Substitutions in a helical minibinder against a DUF4890 domain-containing protein

The target was a DUF4890 domain-containing protein from Solitalea koreensis, possibly a single domain of it: MLFLFTRVQAQQTIPTAEERSTKLTEWMKTNLHLTAEQVPKVHDINLKYAKKTDDLMLGNHSKEDKMHITKVNNQAKEGELKMVFTEDQFKTYKAKKEEMKKEIQDEMKKQ

The starting binder had 79 residues: DEEEEEEENEKAIMRALLEALNEGDEEKAEYYAGELVEVLVESGKPEELLKMLFKFTITYDEVAEAFYKALLKVLEKLQ

Computed backbone of the complex, before any changes:
């Protein structure tokens, strides 16, 4: 009984592709000031690629294949987002990603 | 205060994870990623777990993969 309860609690806590895509869409909406018309289009793109990530992680792929396929999928996703974003929104999106990456790298350089 | 104590423990694990990543110690990084996932799952913090996964998915695919591995490991451990 304890193991079943803890396992059910753990499974309920693990984020699904829908939950991950919703959080990413909300972040984009807030940081890029997405219009109401853009939000559902962006959500559909984010959900599609969240599902592709799940398929890749659960599949029988080598680590090298996973890394290559991840790269291809990320490039395709950005291409689709670029078709929905304005030029300024896309520039901001790239800048915000770089900002977050630098913040993590600065934490990783601590002595 | 229980809330402050949980935040301090979570921050300590996150700090250890970041230190391991900075040192290039993949074994320690995987260990502390597992500890973080376990604490967040046991504490019923789906939003914090989602936040961490989101952050690393945006920035580092390898780190996001480590979090997914840790999730599977936690589930296996509970069986």
């Amino acid at each position: 009984m304890l193991f079943l309860f803890t396992r059910v609690q753990a499974q309920q806590t693990i984020p699904t592709a829908e939950e991950r895509s919703t959080k990413l869409t909300e972040w984009m909406k807030t940081n890029l000031h997405l219009t109401a018309e853009q939000v559902p289009k962006v959500h559909d793109i984010n959900l599609k690629y969240a599902k592709k990530t799940d398929d890749l992680m659960l599949g029988n792929h080598s680590k090298e294949d996973k890394m290559h396929i991840t790269k291809v999928n990320n490039q395709a996703k950005e291409g689709e987002l670029k078709m929905v974003f304005t030029e300024d929104q896309f520039k901001t999106y790239k800048a915000k990603k770089e900002e977050m990456k630098k913040e993590i790298q600065d934490e990783m350089k601590k002595q | 205060d229980e809330e402050e104590e949980e935040e301090e423990n979570e921050k300590a694990i996150m700090r250890a994870l970041l230190e391991a990543l900075n040192e290039g110690d993949e074994e320690k990084a995987e260990y502390y990623a597992g500890e973080l996932v376990e604490v967040l799952v046991e504490s019923g913090k789906p939003e914090e777990l989602l936040k961490m996964l989101f952050k690393f998915t945006i920035t580092y695919d390898e780190v996001a993969e480590a979090f997914y591995k840790a999730l599977l490991k936690v589930l296996e451990k509970l069986q």

The site was largely helical. The binder's third helix lay against target P15, L24, W27, M100 and I104, and its fourth against target I14, R20, T53 and M57. All structures and changes in binding described here came from computation, not experiment. Every substitution was in the binder, and each mutant was compared with the parent, the best design up to that point.

The first mutant, L18→H/K55→L/Q79→D, was predicted to be deleterious. In the parent, K55 packed against target M100 and I104, while L18 and Q79 only grazed the target. The mutant could not be placed with confidence, so its contacts were unknown, and the starting design remained the parent.

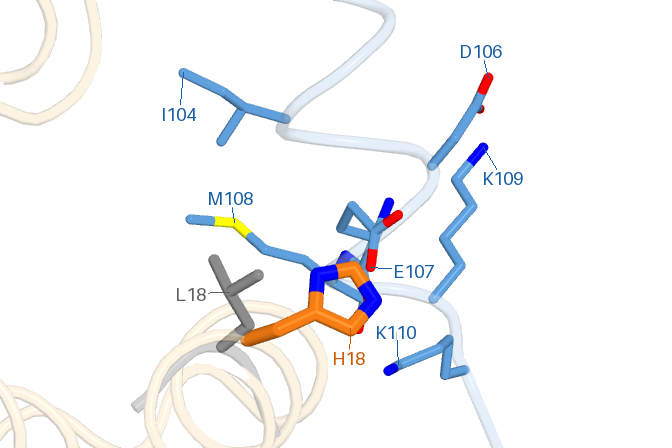
L18→H overlaid on the parent's pose near target I104 and M108, with the old side chain gray, the new one orange and target residues blue. In every panel, a dashed line is a polar contact in that particular model; the text follows the consensus of the predictions, so the two can differ.

V41→T/T59→W was computed to be unfavorable. V41, in the second helix, had rested on target A10, and T59, in the third, on target M100 and K101. One site gained a hydroxyl and the other a large ring, but without a reliable model neither could be singled out.

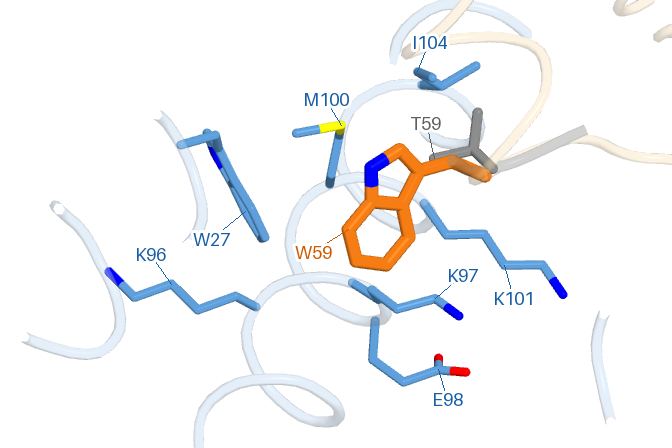
T59→W overlaid on the parent's pose near target K97, M100 and K101.

L21→I/N22→D, in the first helix, was predicted to be beneficial and became the parent. Neither new residue touched the target consistently. Elsewhere, binder V41 gained packing on target I14, while binder Y68 lost a hydrogen bond to target R20. These contacts offered no clear explanation for the gain.

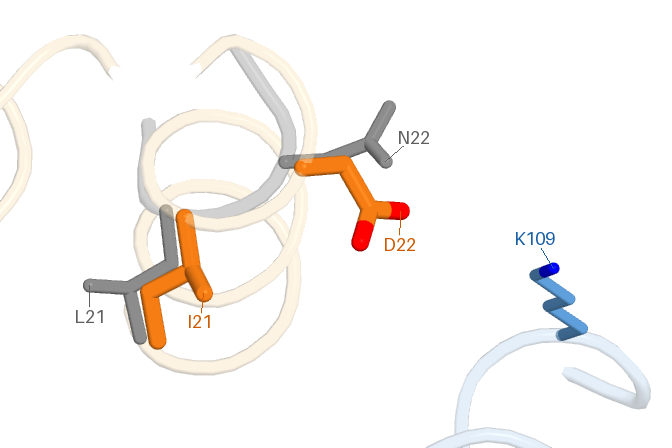
L21→I/N22→D near target K109, with the old binder overlaid on the new pose.

For E42→V/Y60→E/Q79→A, the computed effect was strongly unfavorable, and no dependable pose emerged. E42 had made a backbone hydrogen bond to target Q9. The loop residue Y60 had packed on target K101 and I104 and hydrogen-bonded to target Q105. Glutamate offers much less nonpolar surface than tyrosine, which may have contributed.

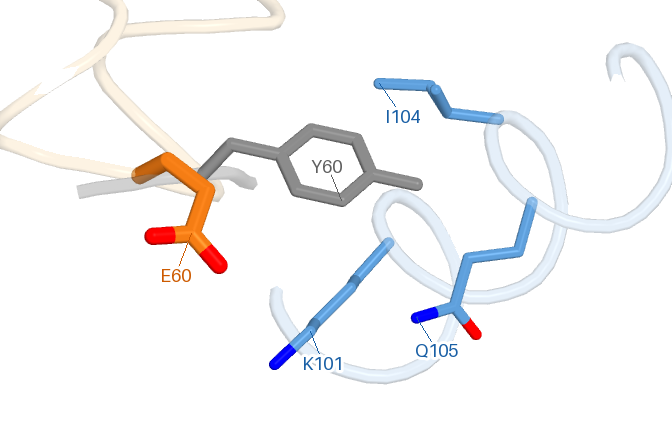
Y60→E beside target K101, I104 and Q105.

L49→F/V74→T was predicted to be deleterious. The phenylalanine kept the leucine's contacts with target T13 and P15 and added target I14, while position 74 moved from target I14 to F5. Binder F56 lost its packing on target I104. A larger side chain reaching more neighbors did not ensure a better design.

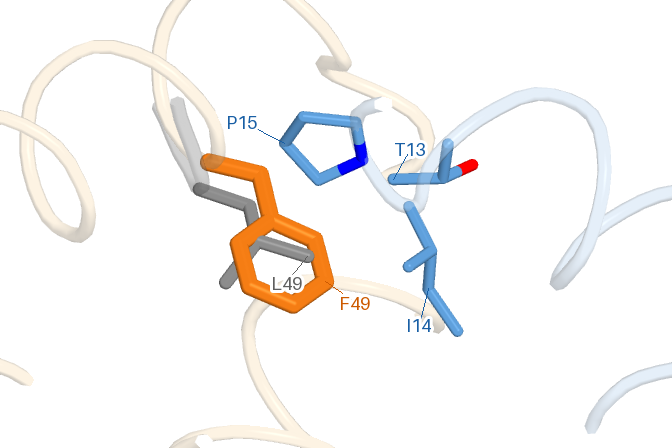
L49→F beside target T13, I14 and P15.

The mutant R15→L/E65→T/Y68→Q was computed to be highly unfavorable. R15 had hydrogen-bonded to target Q111, E65 had packed on target M57 and K66, and Y68 had covered target R20, T53 and M57. Changing all three at once may have removed too much support, though the model was too uncertain to tell.

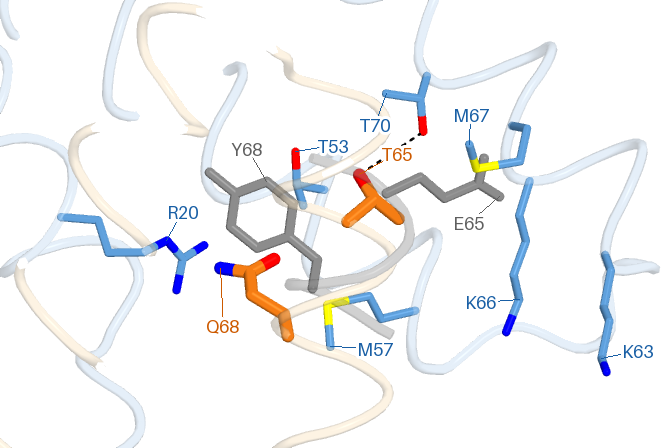
E65→T/Y68→Q near target R20, T53, M57 and K66.

L75→A was predicted to be beneficial and was carried forward. The leucine, in the fourth helix, had packed on target I14, whereas the alanine met target A10 and Q11 in a shifted pose. Binder R15 gained packing on target M108, binder E26 reached target M67, and binder E27 formed a salt bridge with target K63, although some packing was lost elsewhere. The smaller side chain probably let the binder settle differently, affecting contacts far from the substitution.

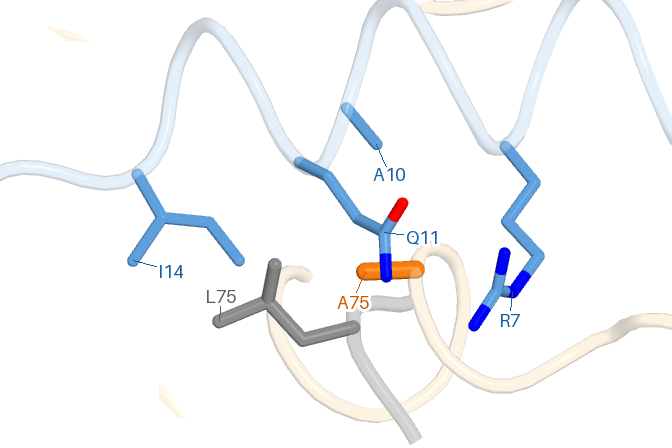
L75→A beside target A10, Q11 and I14.

Next came K69→F/K77→W, which was computed to be very unfavorable and yielded no trustworthy pose. K69 had packed on target M57, and K77 had only brushed target R7. Swapping two flexible, charged side chains for rigid aromatics may have crowded the interface or disturbed the fourth helix.

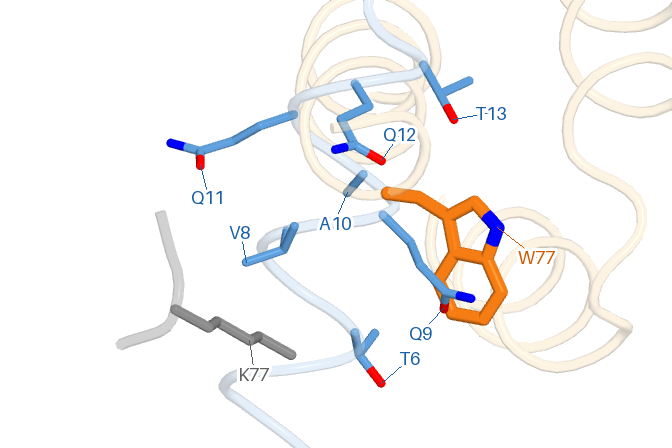
K77→W overlaid on the parent's pose near target T6, Q9 and A10.

The single substitution L50→N was predicted to be deleterious. Leucine had packed on target T13 and P15, but asparagine made only glancing contact with them and with target K23. The salt bridge from binder E27 also disappeared. A polar amide is probably a poor partner for the nonpolar ring of a proline.

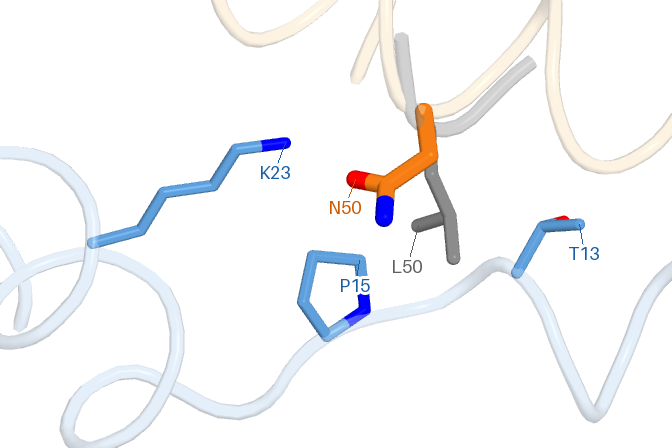
L50→N beside target T13, P15 and K23.

L53→G/Y60→Q was computed to be strongly unfavorable, with no reliable placement. L53 had packed on target P15, and Y60 on target K101. Glycine removes the side chain and tends to destabilize a helix, so it may have mattered as much as the loss of the tyrosine ring.

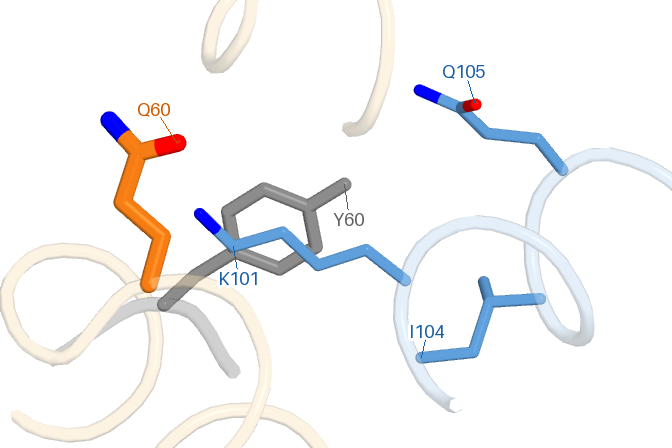
Y60→Q overlaid on the parent's pose near target K101, I104 and Q105.

On its own, T59→R was predicted to be severely deleterious. Threonine had fitted against target M100, K101 and I104. Arginine brought a long, positive side chain toward target K97 and K101, but also toward the negative target E98. With no credible pose, it was unclear why this parent failed to accommodate it.

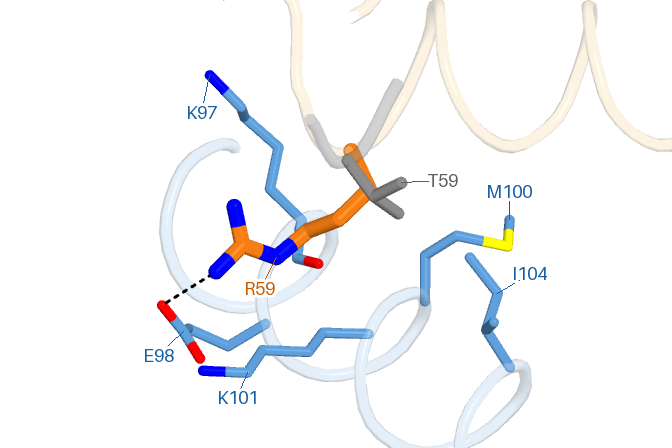
T59→R among target K97, E98, M100, K101 and I104.

E27→D/T59→Y/E76→K was computed to be very unfavorable. It shortened the acid that paired with target K63, put a ring where threonine had met target M100, K101 and I104, and reversed a charge at the fringe near target R7. The resulting model was too uncertain to separate these effects.

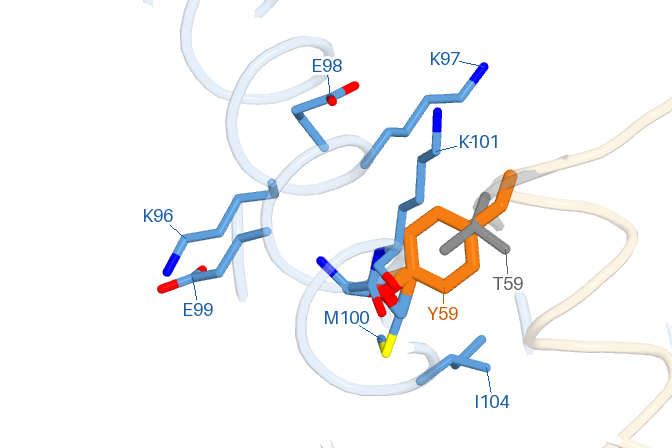
T59→Y near target K97, M100, K101 and I104.

For E26→K/L50→M/T59→S, the prediction was deleterious. The charge reversal at position 26 removed a salt bridge with target K71. M50 kept target P15 and reached target E19, R20 and K23. S59 hydrogen-bonded to the backbone of target K101 but no longer packed on target M100 or I104. The pose shifted, and the new contacts apparently did not repay the losses.

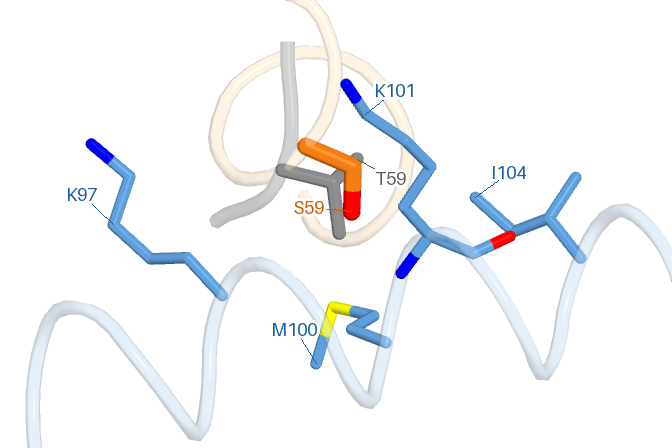
T59→S beside target M100, K101 and I104.

R15→E/K55→L was computed to be highly unfavorable and could not be confidently positioned. R15 had packed on target M108, and K55 on target M100. Both substitutions removed a positive charge from an already acidic binder, which may have suited the acidic stretch around target E103 and E107 poorly.

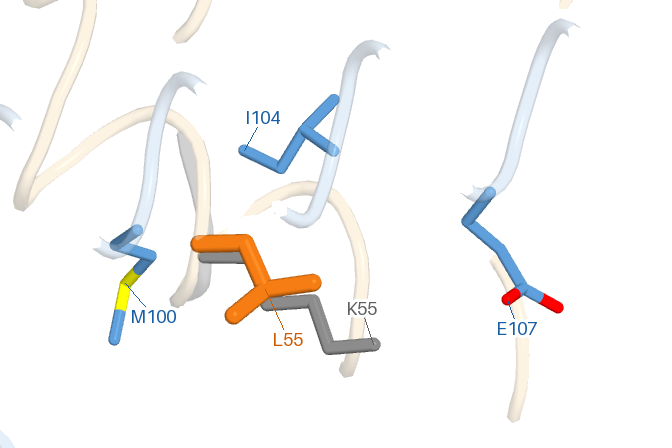
K55→L near target M100, I104 and E107.

The pair E26→K/Y68→T was predicted to be deleterious. K26 still packed on target M67 but lost the salt bridge to target K71. In this parent, Y68 hydrogen-bonded to target R20 and D54. Threonine packed on target T53, D54 and M57 but made neither bond, presumably for lack of reach, and the pose shifted.

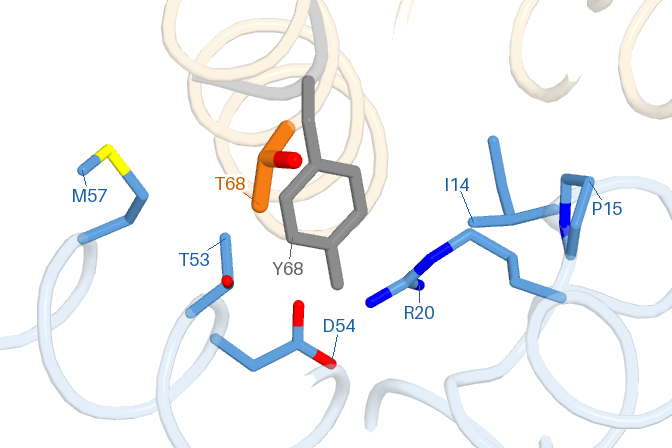
Y68→T among target R20, T53, D54 and M57.

With Y68→D/V74→L, the computed outcome was strongly unfavorable. Aspartate kept packing on target T53 and M57 but lost both of the tyrosine's hydrogen bonds, and its charge near target D54 may have added repulsion. L74 gained packing on target I14, yet the shifted pose lost other contacts, including binder D61 with target N74.

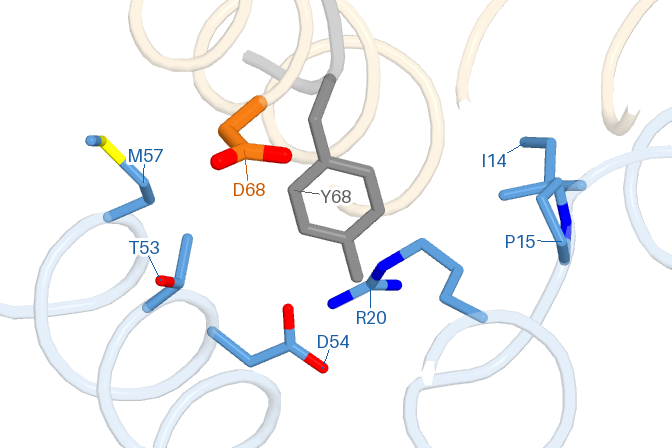
Y68→D among target R20, T53, D54 and M57.

P46→V/D61→P was predicted to be beneficial and became the parent. Both positions kept their partners, target T13 and N74 respectively. Binder E62 gained packing on target T70 and a hydrogen bond to target N74, while a few packing contacts lapsed elsewhere. Proline often suits the start of a helix and may have steadied the fourth, although the valine could also have contributed.

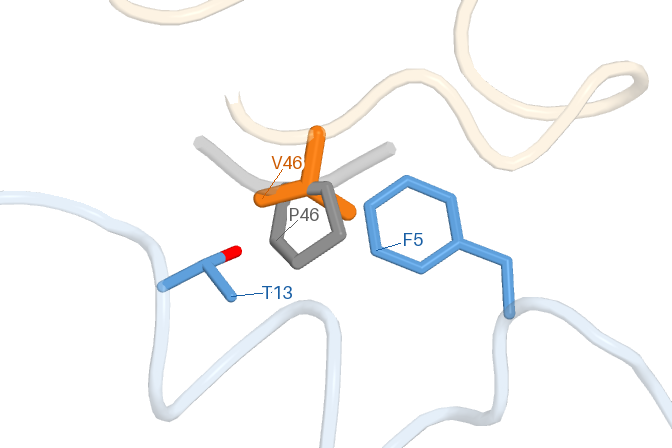
P46→V near target F5 and T13.

M52→L/T59→R/E62→D was computed to be favorable and was kept. R59 packed along target K97, E98, M100 and K101 and formed a salt bridge with that glutamate, despite the like charge of target K101 nearby. D62 retained the hydrogen bond to target N74 and packed on target T70 and K71, while L52 only grazed target E107. Arginine alone had been predicted to be severely deleterious in an earlier parent, so its effect apparently depended on the accompanying substitutions or those at positions 46 and 61.

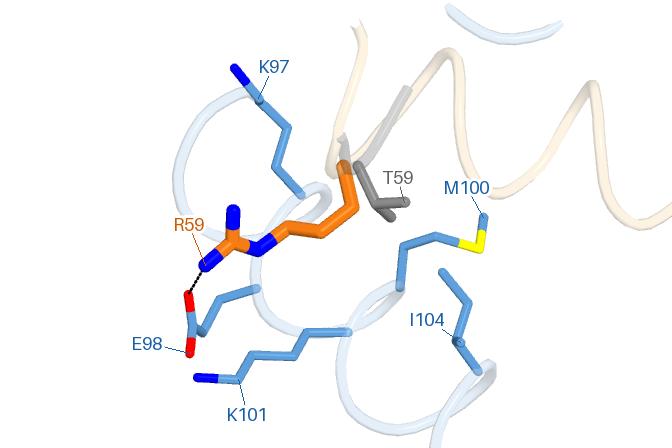
T59→R beside target K97, E98, M100 and K101.

L18→K/K55→M was predicted to be strongly deleterious, with no dependable pose. L18 had packed on target M108, a nonpolar contact that a charged residue may suit poorly. K55 had packed on target M100 and I104 and formed a salt bridge with target E107. Methionine could mimic the lysine's hydrocarbon stem but not its charge.

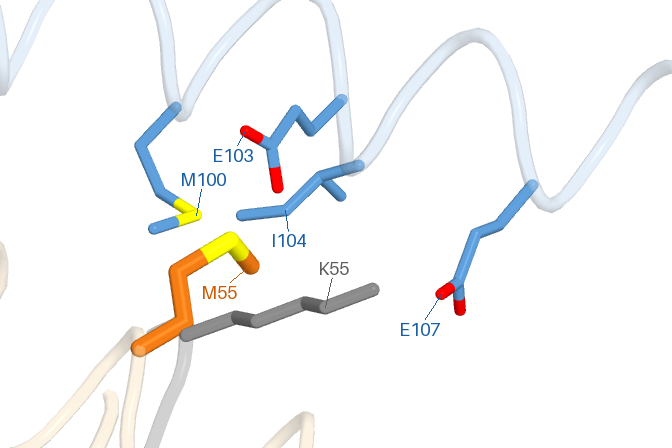
K55→M overlaid on the parent's pose near target M100, I104 and E107.

The best design overall carried L21→I/N22→D/P46→V/M52→L/T59→R/D61→P/E62→D/L75→A. It was computed to be far more favorable than the start, with a confidently modelled interface: DEEEEEEENEKAIMRALLEAIDEGDEEKAEYYAGELVEVLVESGKVEELLKLLFKFTIRYPDVAEAFYKALLKVAEKLQ

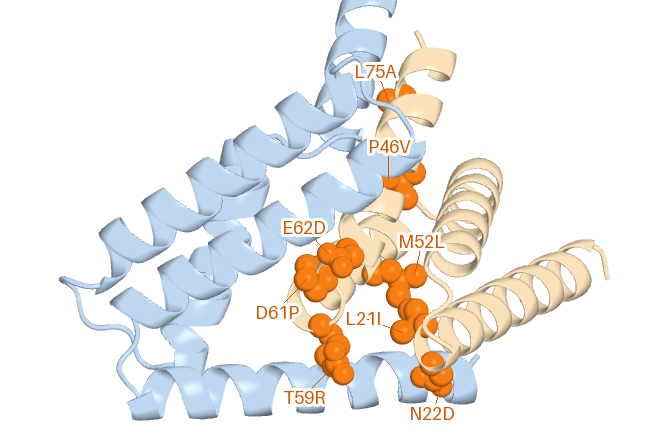
The final complex, with the target pale blue, the binder pale orange and side chains that differ from the start shown as orange spheres.

The predictions favored a binder that covered this target's nonpolar surfaces and paired with the charges around them. Binder F54 and I58 packed around target W27, M14 and L18 on target M108, F56 and Y60 on target I104, and L50 on target P15. Binder L71, L72 and A75 met target I14, with a small residue preferred at 75. Tyrosine at 68 combined packing on target M57 with hydrogen bonds to target R20 and D54.

On the polar side, the models favored an acid at binder position 26 facing target K71, another at 62 bonding to target N74, and lysine at 55 reaching target E107. Arginine at 59 paired with target E98, but succeeded only alongside other substitutions.

The predictions argued against asparagine at 50, shorter side chains at 68, aromatics at 59, and replacing binder R15, L18, E26, K55 or Y60. Apart from the asparagine, these were all tried in combination, so the evidence for any one position was less certain.